Scientist: How does an antibody grip a site where exposed strand backbone lies among long, charged side chains? Our target is a bacterial UPF0033 domain-containing protein, and the binder is an antibody Fv.

Target sequence: MTQGPKVVNPDKHIDCIGLFCPMPIVKTREAMREMVLGQVLEMLSDDPGSDPDMRVWAERSGNELLEVSRARAIYRFLVRKTR

Starting Fv: VH: EVQLVESGGGLVQPGGSLRLSCAASGFTFSSYLMNWVRQAPGKGLEWVGEIWDKFLSYTTHYAESVKGRFTISRDDSKNSLYLQMNSLKTEDTAVYYCAREDVYTVTAGGIDDDDFPWGQGTTVTVSS VL: DIVMTQTPLSLSVTPGQPASISCKSSQSRHEDSLAEFINWVLQKPGQSPQRLIYEASNRDSGVPDRFSGSGSGTDFTLKISRVEAEDVGVYYCMQTLTPITFGQGTKLEIK

Structure prediction before any mutation:
């Protein structure tokens, strides 16, 4: 049972590798301000704290966290702008 | 089904060059980090190197024993991974495997990808 | 590089008896979370390696429940509660936090 880990062709991609909490969330918020409703952001982070932080942020902000995945120590978040 | 098929192995003299290929199918190749791993006759597994996906700028890393001599590349349009081996030494004699780096899907609603597929390997013999 | 050290390097086990393989890492900045990056793989005679355990304790699909993984910090263990003839091969622990490194392998034989 196998499938690819992410939505094909996210509308915006941000690289937060090397950044620590809260900077991946800050960068996500900044990127979302430039996006149109329905667009998908891909964010990459190597801070494992980003997993719980992004889940809390998406819930509170009302944006949809489509996928959280990990390869090696790299987390990948796909978020749809819904607000 | 996920498949990885290595090719290009053979007999080569020390100092020679060889290019290995790995044909991938059954998954979205461009979304995965890929690895080369080798196994010398009668020995254990040794990581050779990796190449990351497009969103990580196709970054490569290599084991110290091959750095400067081996180059990993990929062609996402052909679902293919490559290992260019130059300045080959007798200690490079091994079966070479390509291996897909697993992606662990954490969110509910997706299909978990918990396979760690390896190819069947291709044999490289470096001998006078 | 993180060095993974396996003990024993060879096991000879009577069918139906348990087996245990230890894997210790040399160090890690992420000692409390290294388990997330520990896999166990088995290479059966004449075959490619296949993963049995991921994240130190999770069995891959299709792996019998007689296999179990455990550990934390730098110490990890693979156990087989009842060894069967099909379990022969070489077992490797590996870490995936930094450039991948493998333990030396533990050859399991039936006596």
């Amino acid at each position: 049972m196998t499938q690819g880990p992410k939505v094909v062709n996210p509308d915006k991609h941000i690289d937060c590798i090397g950044l620590f909490c809260p900077m991946p969330i800050v960068k996500t918020r900044e990127a979302m301000r430039e996006m149109v409703l329905g667009q998908v952001l891909e964010m990459l982070s190597d801070d494992p704290g980003s997993d719980p932080d992004m889940r809390v942020w998406a819930e509170r902000s009302g944006n949809e966290l489509l996928e959280v995945s990990r390869a090696r120590a790299i987390y990948r978040f796909l978020v749809r702008k819904t607000r | 089904e996920v498949q990885l098929v290595e090719s290009g192995g053979g007999l080569v003299q020390p100092g020679g060059s060889l290019r290995l290929s790995c044909a991938a199918s059954g998954f979205t190749f461009s979304s995965y980090l890929m690895n080369w791993v080798r196994q010398a006759p009668g020995k254990g597994l040794e990581w050779v190197g990796e190449i990351w996906d497009k969103f990580l700028s196709y970054t490569t890393h290599y084991a110290e024993s091959v750095k400067g001599r081996f180059t990993i590349s990929r062609d996402d349009s052909k679902n293919s991974l490559y290992l260019q081996m130059n300045s080959l030494k007798t200690e490079d004699t091994a079966v070479y495997y390509c291996a897909r780096e697993d992606v662990y899907t954490v969110t509910a609603g997706g299909i978990d990808d918990d396979d760690f597929p390896w190819g069947q390997g291709t044999t490289v013999t470096v001998s006078s | 590089d993180i060095v993974m050290t396996q003990t024993p390097l060879s096991l000879s086990v009577t069918p139906g008896q348990p087996a245990s393989i230890s894997c210790k890492s040399s160090q890690s900045r992420h000692e409390d979370s290294l388990a997330e990056f520990i896999n166990w793989v088995l290479q059966k005679p004449g075959q490619s390696p296949q993963r049995l355990i991921y994240e130190a304790s999770n069995r891959d699909s299709g792996v019998p429940d007689r296999f179990s993984g455990s550990g934390s910090g730098t110490d990890f263990t693979l156990k087989i509660s009842r060894v069967e003839a099909e379990d022969v091969g070489v077992y490797y622990c590996m870490q995936t936090l930094t450039p991948i490194t493998f333990g030396q392998g533990t050859k399991l034989e039936i006596k």

Colleague: Every structure and binding outcome here is a prediction from a modelled interface, not a measurement. H: and L: mark the binder's heavy and light chains, numbered sequentially along each; unprefixed residues are the target's.

Scientist: H:Phe55 rests against His13 and hydrogen-bonds to it through its backbone, while L:Glu36 bonds to Arg70 and Tyr75. How would H:Phe55 to Val with L:Glu36 to Ser change the interaction?

Colleague: Predicted binding stays about the same, so the start remains the parent sequence, the best so far, on which each step builds. The valine meets Leu44, and the serine keeps the backbone bond to Arg70 but loses Tyr75. The new nonpolar contact may offset the losses.

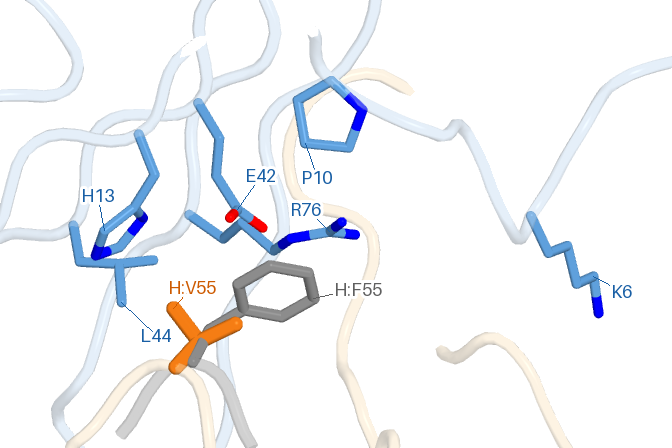
H:Phe55 to Val near His13 and Leu44, with the old side chain gray, the new one orange and target residues blue. Throughout, dashed lines are the polar contacts of just the one model drawn; the text counts only contacts that most of the models share.

Scientist: H:Tyr32 covers Gly4 and Pro5, H:Asp112 grazes Met1, and L:Phe37 lies against Arg70, Arg72 and Ala73. Are H:Tyr32 to Ser, H:Asp112 to Lys and L:Phe37 to Gln likely to make the binder stickier?

Colleague: No, it is predicted to be less sticky. Its placement is too uncertain to read contacts from, though removing two aromatic rings plausibly costs packing.

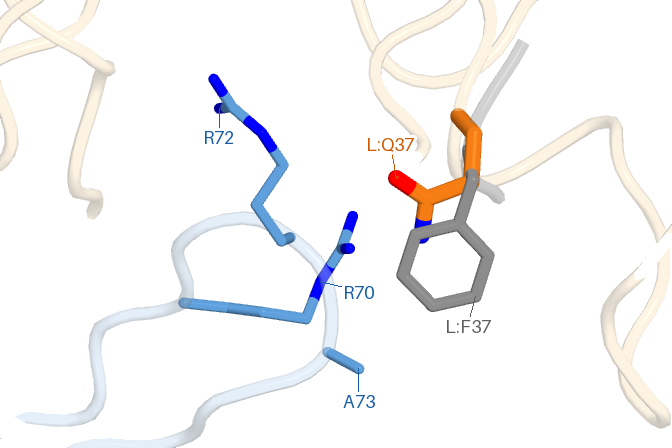
L:Phe37 to Gln beside Arg70, Arg72 and Ala73.

Scientist: H:Glu50 and H:Asp53 form salt bridges with Arg72 and Arg76 respectively, and H:Thr105 skims Glu67 through Ser69. Is binding diminished with H:Glu50 to Arg, H:Asp53 to Glu and H:Thr105 to Leu?

Colleague: Yes, predicted binding is greatly diminished, and no reliable structure emerges. An arginine facing Arg72 could turn attraction into repulsion, but the three effects cannot be separated.

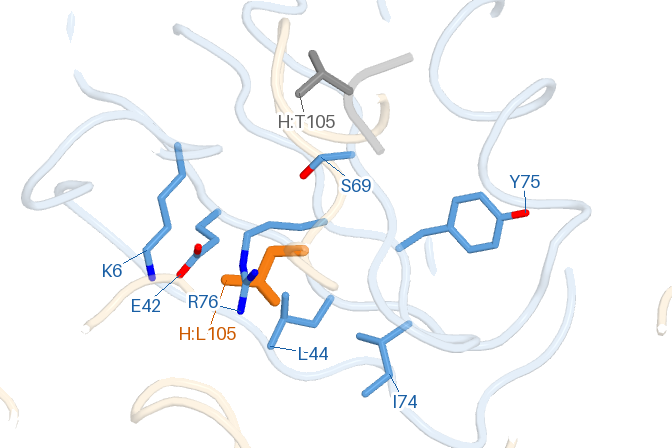
H:Thr105 to Leu, overlaid on the parent's pose, with Ser69, Ile74 and Tyr75.

Scientist: H:Tyr104 lies along Arg70, their backbones hydrogen-bonded, and H:Asp113 brushes Gln3. How would H:Tyr104 to Glu and H:Asp113 to Tyr, plus H:Phe55 to Val beside His13, change the interaction?

Colleague: They are expected to weaken it. With no dependable model of the complex, I can only suspect that losing the ring against Arg70 contributes.

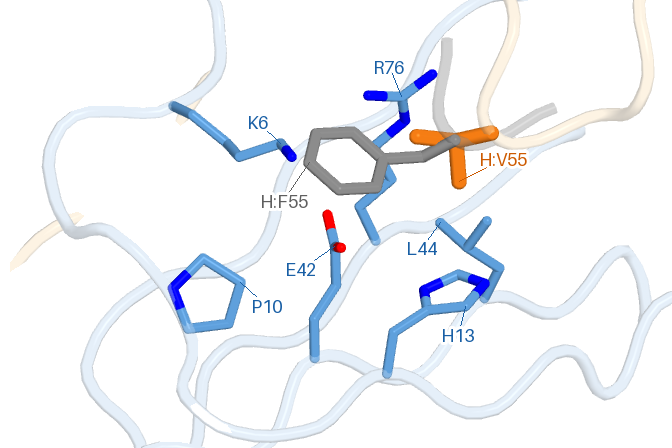
H:Phe55 to Val with His13, Glu42 and Leu44.

Scientist: H:Ser31 touches Pro5, and H:Trp52 leans on Ile74. Is H:Ser31 to Gln with H:Trp52 to Val likely to make the binder stickier?

Colleague: No, less sticky by prediction, with the geometry unresolved. Valine may be too short to cover Ile74, although the glutamine could also be responsible.

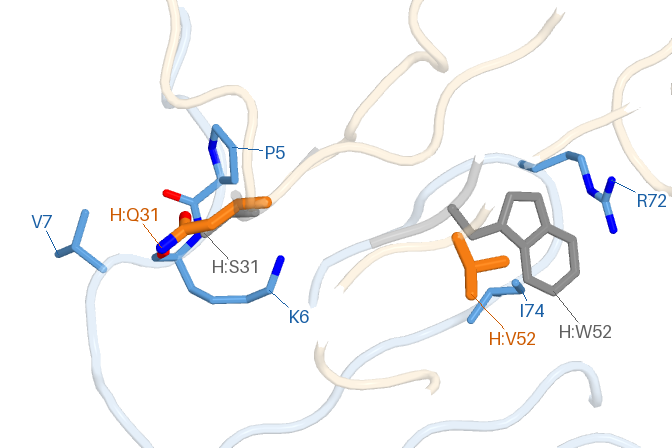
H:Ser31 to Gln and H:Trp52 to Val, with Pro5, Arg72 and Ile74.

Scientist: H:Asp102, in the third heavy-chain loop, just reaches Arg70 and Ala71. Is binding diminished by H:Asp102 to Ser together with H:Phe55 to Val at the His13 contact?

Colleague: No, computed binding is enhanced, and both substitutions enter the parent sequence. Each new side chain touches the target only lightly. Nearby, H:Thr105 gains packing against Ser69, while H:Val106 and H:Thr107 lose theirs against Val68. These contacts don't explain the gain.

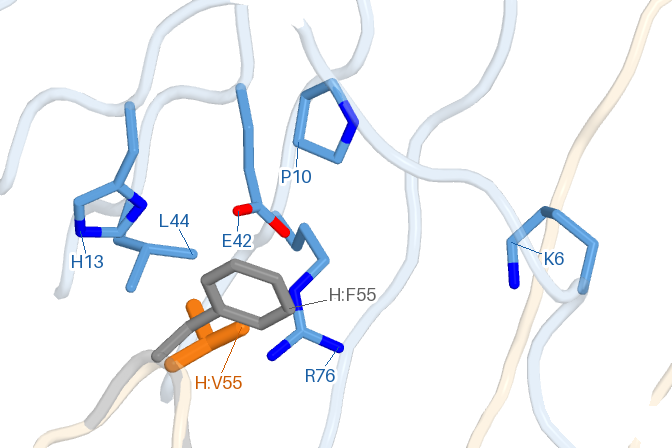
H:Phe55 to Val among His13, Leu44 and Arg76.

Scientist: H:Ser31 now grazes Pro5, H:Tyr32 covers Pro5 and bonds to Gly4's backbone, and L:Phe37 still meets Arg70, Arg72 and Ala73. How would H:Ser31 to Met, H:Tyr32 to Met and L:Phe37 to Glu change things?

Colleague: They would sharply weaken predicted binding, leaving no trustworthy pose. The same two rings are removed as before, and an acid near the arginines apparently fails to compensate.

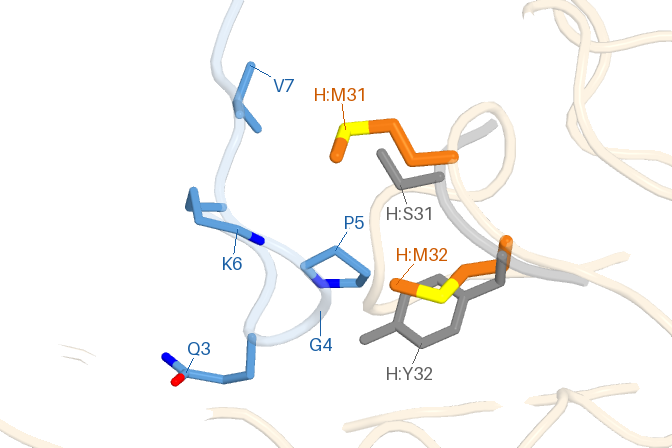
H:Ser31 to Met and H:Tyr32 to Met, overlaid on the parent's pose, near Gly4 and Pro5.

Scientist: L:Ser33, in the first light-chain loop, has no lasting target contact. Is L:Ser33 to Arg likely to make the binder stickier?

Colleague: Yes, it is predicted to be stickier, and the arginine is carried forward. It reaches Pro48 on a target helix, although L:Glu36 loses its backbone bond to Arg70. Its length probably spans a gap that serine cannot.

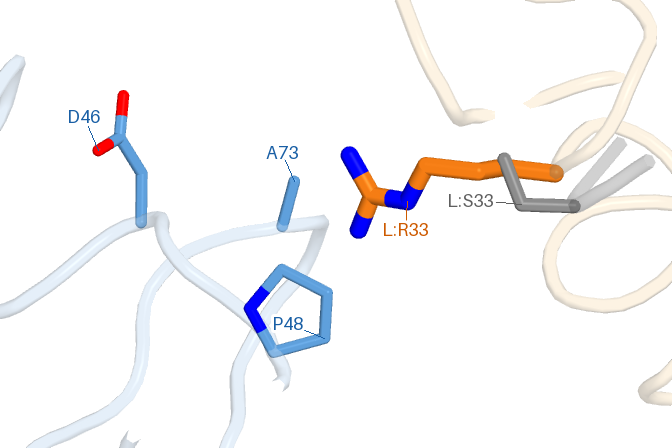
L:Ser33 to Arg near Asp46, Pro48 and Ala73, with the old binder laid onto the new pose.

Scientist: H:Trp52 now contacts Ala71, Arg72 and Ile74, while H:Thr105 skims Val68 and Ser69. Is binding diminished with H:Trp52 to Tyr and H:Thr105 to Asn?

Colleague: No, modelled binding is about level, and the parent sequence stays. Tyrosine keeps only Ile74, asparagine remains peripheral, and H:Thr107 gains hydrogen bonds to Val68's backbone. Those bonds may balance the smaller ring's reduced coverage.

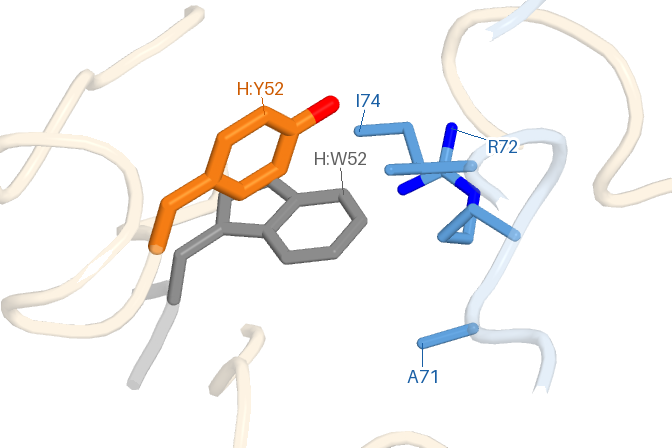
H:Trp52 to Tyr beside Ala71, Arg72 and Ile74.

Scientist: H:Val106 pairs backbones with Val68, H:Asp114 brushes Pro5, and L:Phe37 sits against Arg70, Arg72 and Ala73. How would H:Val106 to Glu, H:Asp114 to Thr and L:Phe37 to Trp change the interaction?

Colleague: They are predicted to strengthen it, and all three join the parent sequence. H:Glu106 keeps the backbone bond and adds a salt bridge to Arg55. L:Trp37 spans Pro48, Arg70, Arg72 and Tyr75 and hydrogen-bonds to Arg72's backbone, while H:Thr114 makes no stable contact. L:His30 also gains packing against Pro48, and L:Arg33 a bond to its backbone. Both the charge pair and the larger ring could contribute.

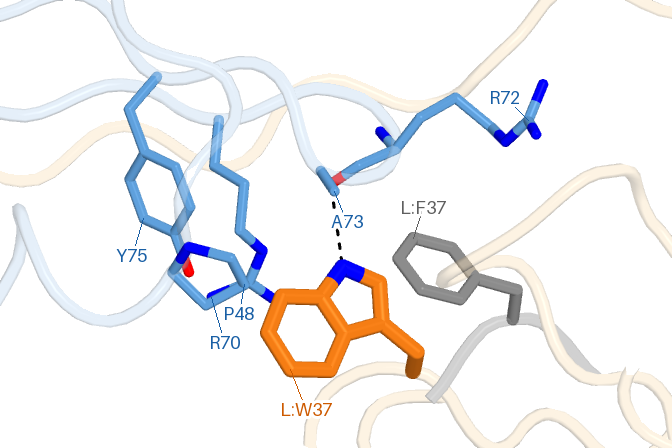
L:Phe37 to Trp amid Pro48, Arg70, Arg72 and Tyr75.

Scientist: H:Val103 touches Thr2, H:Glu106 holds Arg55 and Val68, and L:Thr96's backbone bonds to Arg72. Are H:Val103 to Leu, H:Glu106 to Ile and L:Thr96 to Ile likely to make the binder stickier?

Colleague: No, it is expected to be far less sticky, and its position is unclear. Isoleucine cannot form the Arg55 salt bridge, which may be part of the cost.

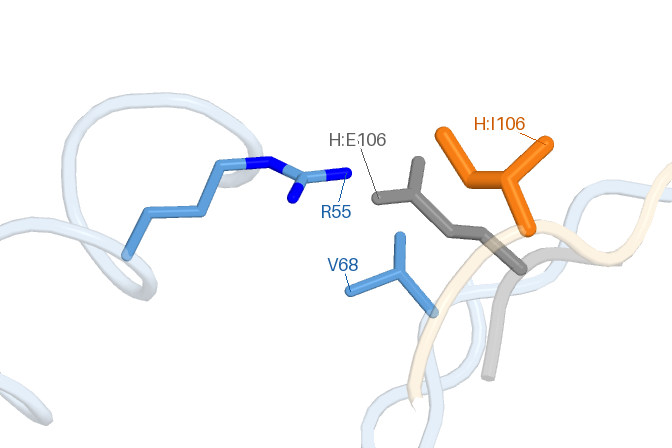
H:Glu106 to Ile with Arg55 and Val68.

Scientist: Staying with that Thr2 contact, is binding diminished by H:Val103 to Lys alone?

Colleague: Yes, predicted binding falls steeply. The lysine lies against Ser69 and Ala71 instead, and the light chain loses some of its hold on Pro48. A long cation may fit poorly beside this arginine-rich stretch.

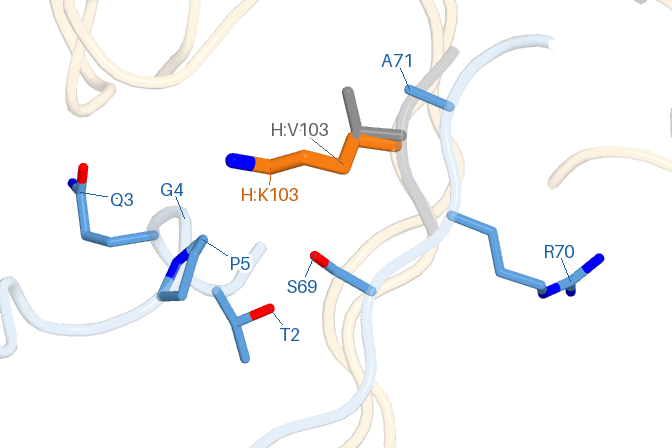
H:Val103 to Lys with Thr2, Ser69 and Ala71.

Scientist: L:Trp37 contacts Pro48, Arg70, Arg72 and Tyr75. How would L:Trp37 to Leu change the interaction?

Colleague: It would greatly weaken it, according to the model. Leucine retains only packing against Arg72, without the hydrogen bond. Being nonpolar seems insufficient here: a broad, flat ring probably suits these arginines, which also fits the poorer variants containing glutamine or glutamate.

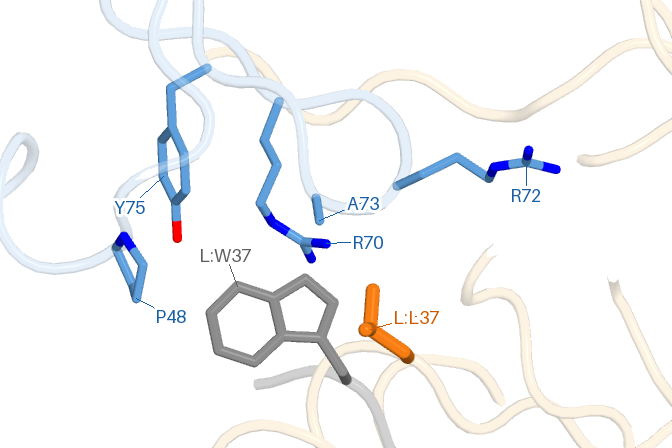
L:Trp37 to Leu amid Pro48, Arg70, Arg72 and Tyr75.

Scientist: H:Tyr104 has both packing and a backbone bond with Arg70. Is H:Tyr104 to Lys likely to make the binder stickier?

Colleague: No, far less sticky by prediction. Both contacts survive, but a positive charge now sits close to Arg70, and L:Arg33 loses a salt bridge it makes to Asp51 in the parent. Repulsion is a likely cause.

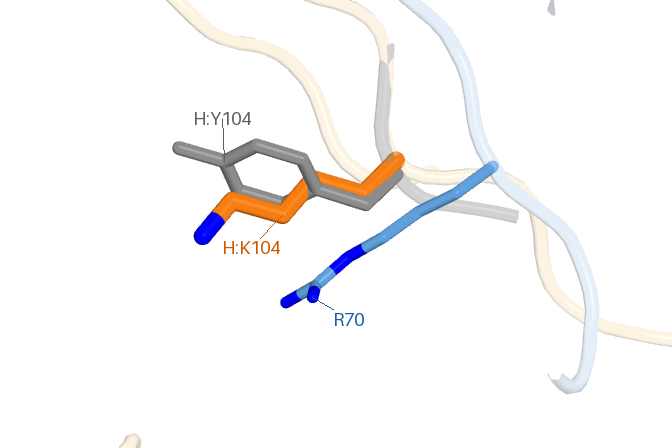
H:Tyr104 to Lys beside Arg70.

Scientist: L:Arg33 engages Pro48, Asp51 and Tyr75, whereas L:Pro99 hardly reaches Arg72. Is binding diminished with L:Arg33 to Asn and L:Pro99 to Thr?

Colleague: Yes, computed binding is greatly diminished. Asparagine makes no lasting contact, threonine stays marginal, and the binder shifts, taking H:Leu56 off Ile17 and Ile74. Losing arginine's reach and charge is a plausible reason, though replacing proline could also reshape its loop.

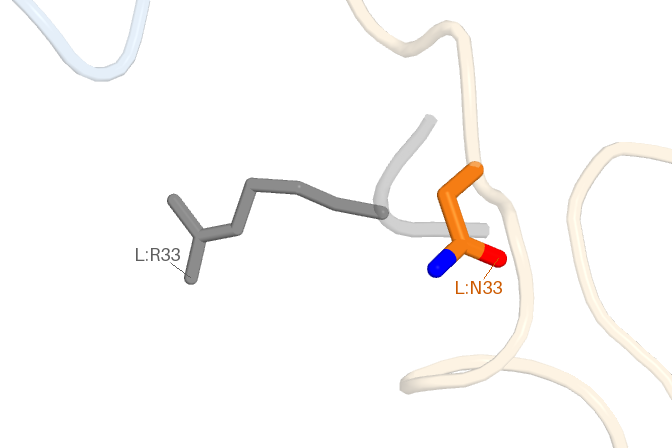
L:Arg33 to Asn, with the old binder laid onto the new pose and no target residue close enough to draw.

Scientist: L:His30 rests on Pro48. How would L:His30 to Asp change the interaction?

Colleague: It is predicted to weaken it. Aspartate loses that contact, and L:Arg33 loses its bonds to Pro48 and Asp51. Histidine may help seat the loop against a helix whose nearby acids would disfavor another negative charge.

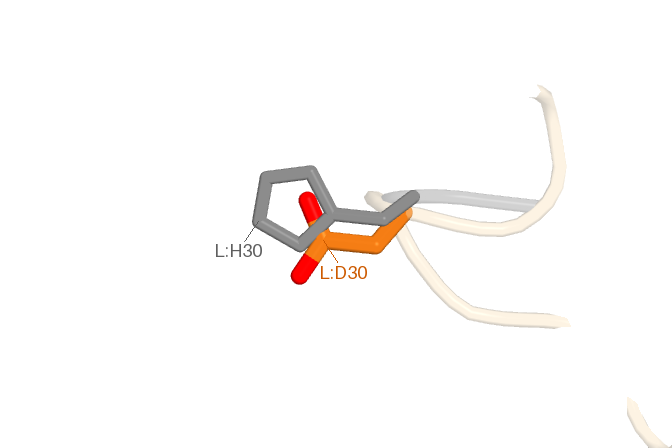
L:His30 to Asp, with the old binder laid onto the new pose and no target residue within drawing range.

Scientist: H:Thr107 lies against Glu67. Is H:Thr107 to Ile likely to make the binder stickier?

Colleague: No, it is modelled as less sticky. Isoleucine covers Leu66, Glu67 and Val68, but L:Arg33 loses its bond to Tyr75 and L:Glu36 its salt bridge to Arg70. Extra local packing may come at the expense of polar contacts elsewhere.

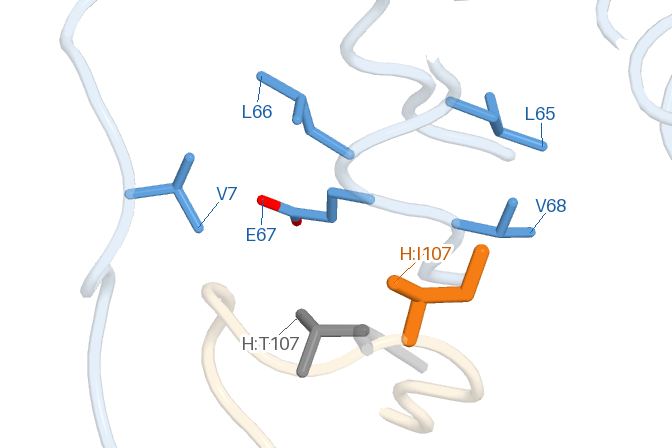
H:Thr107 to Ile alongside Leu66, Glu67 and Val68.

Scientist: Which sequence ranks highest overall?

Colleague: The parent sequence carrying H:Phe55 to Val, H:Asp102 to Ser, H:Val106 to Glu, H:Asp114 to Thr, L:Ser33 to Arg and L:Phe37 to Trp. It is predicted to bind far better than the start, with a confidently modelled interface.

Its sequence: VH: EVQLVESGGGLVQPGGSLRLSCAASGFTFSSYLMNWVRQAPGKGLEWVGEIWDKVLSYTTHYAESVKGRFTISRDDSKNSLYLQMNSLKTEDTAVYYCARESVYTETAGGIDDTDFPWGQGTTVTVSS VL: DIVMTQTPLSLSVTPGQPASISCKSSQSRHEDRLAEWINWVLQKPGQSPQRLIYEASNRDSGVPDRFSGSGSGTDFTLKISRVEAEDVGVYYCMQTLTPITFGQGTKLEIK

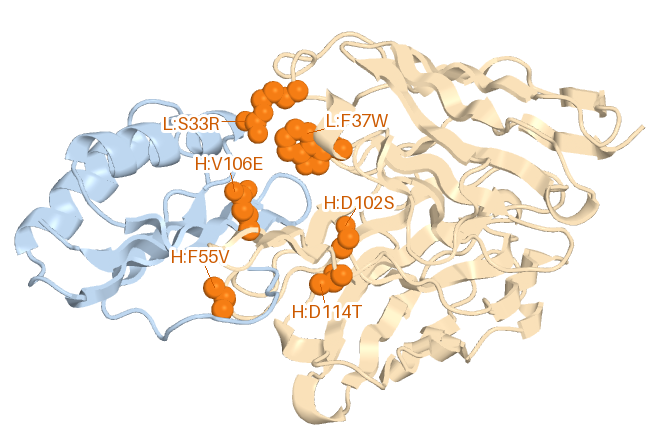
The whole final complex, with the target pale blue, the binder pale orange and side chains that differ from the start as orange spheres.

Scientist: So what does this target want from a binder?

Colleague: The predictions favor aromatic rings against its arginines: L:Trp37 across Arg70 and Arg72, and H:Tyr104 along Arg70. At the helix, they favor a long cation, L:Arg33, reaching Pro48 and Asp51, supported by L:His30. The best model also pairs acids with arginines, H:Glu50 with Arg72, L:Glu55 with Arg70 and H:Glu106 with Arg55, though no step tests these singly. Backbone bonds from H:Tyr104 and H:Glu106 hold the target's strand, and an aromatic side chain such as H:Trp52 covers Ile74.

They disfavor lysine in place of H:Val103 or H:Tyr104, aspartate for L:His30, isoleucine for H:Thr107, and giving up the ring of L:Trp37. Judge each substitution across the whole interface, because a heavy-chain change can loosen the light chain's modelled contacts.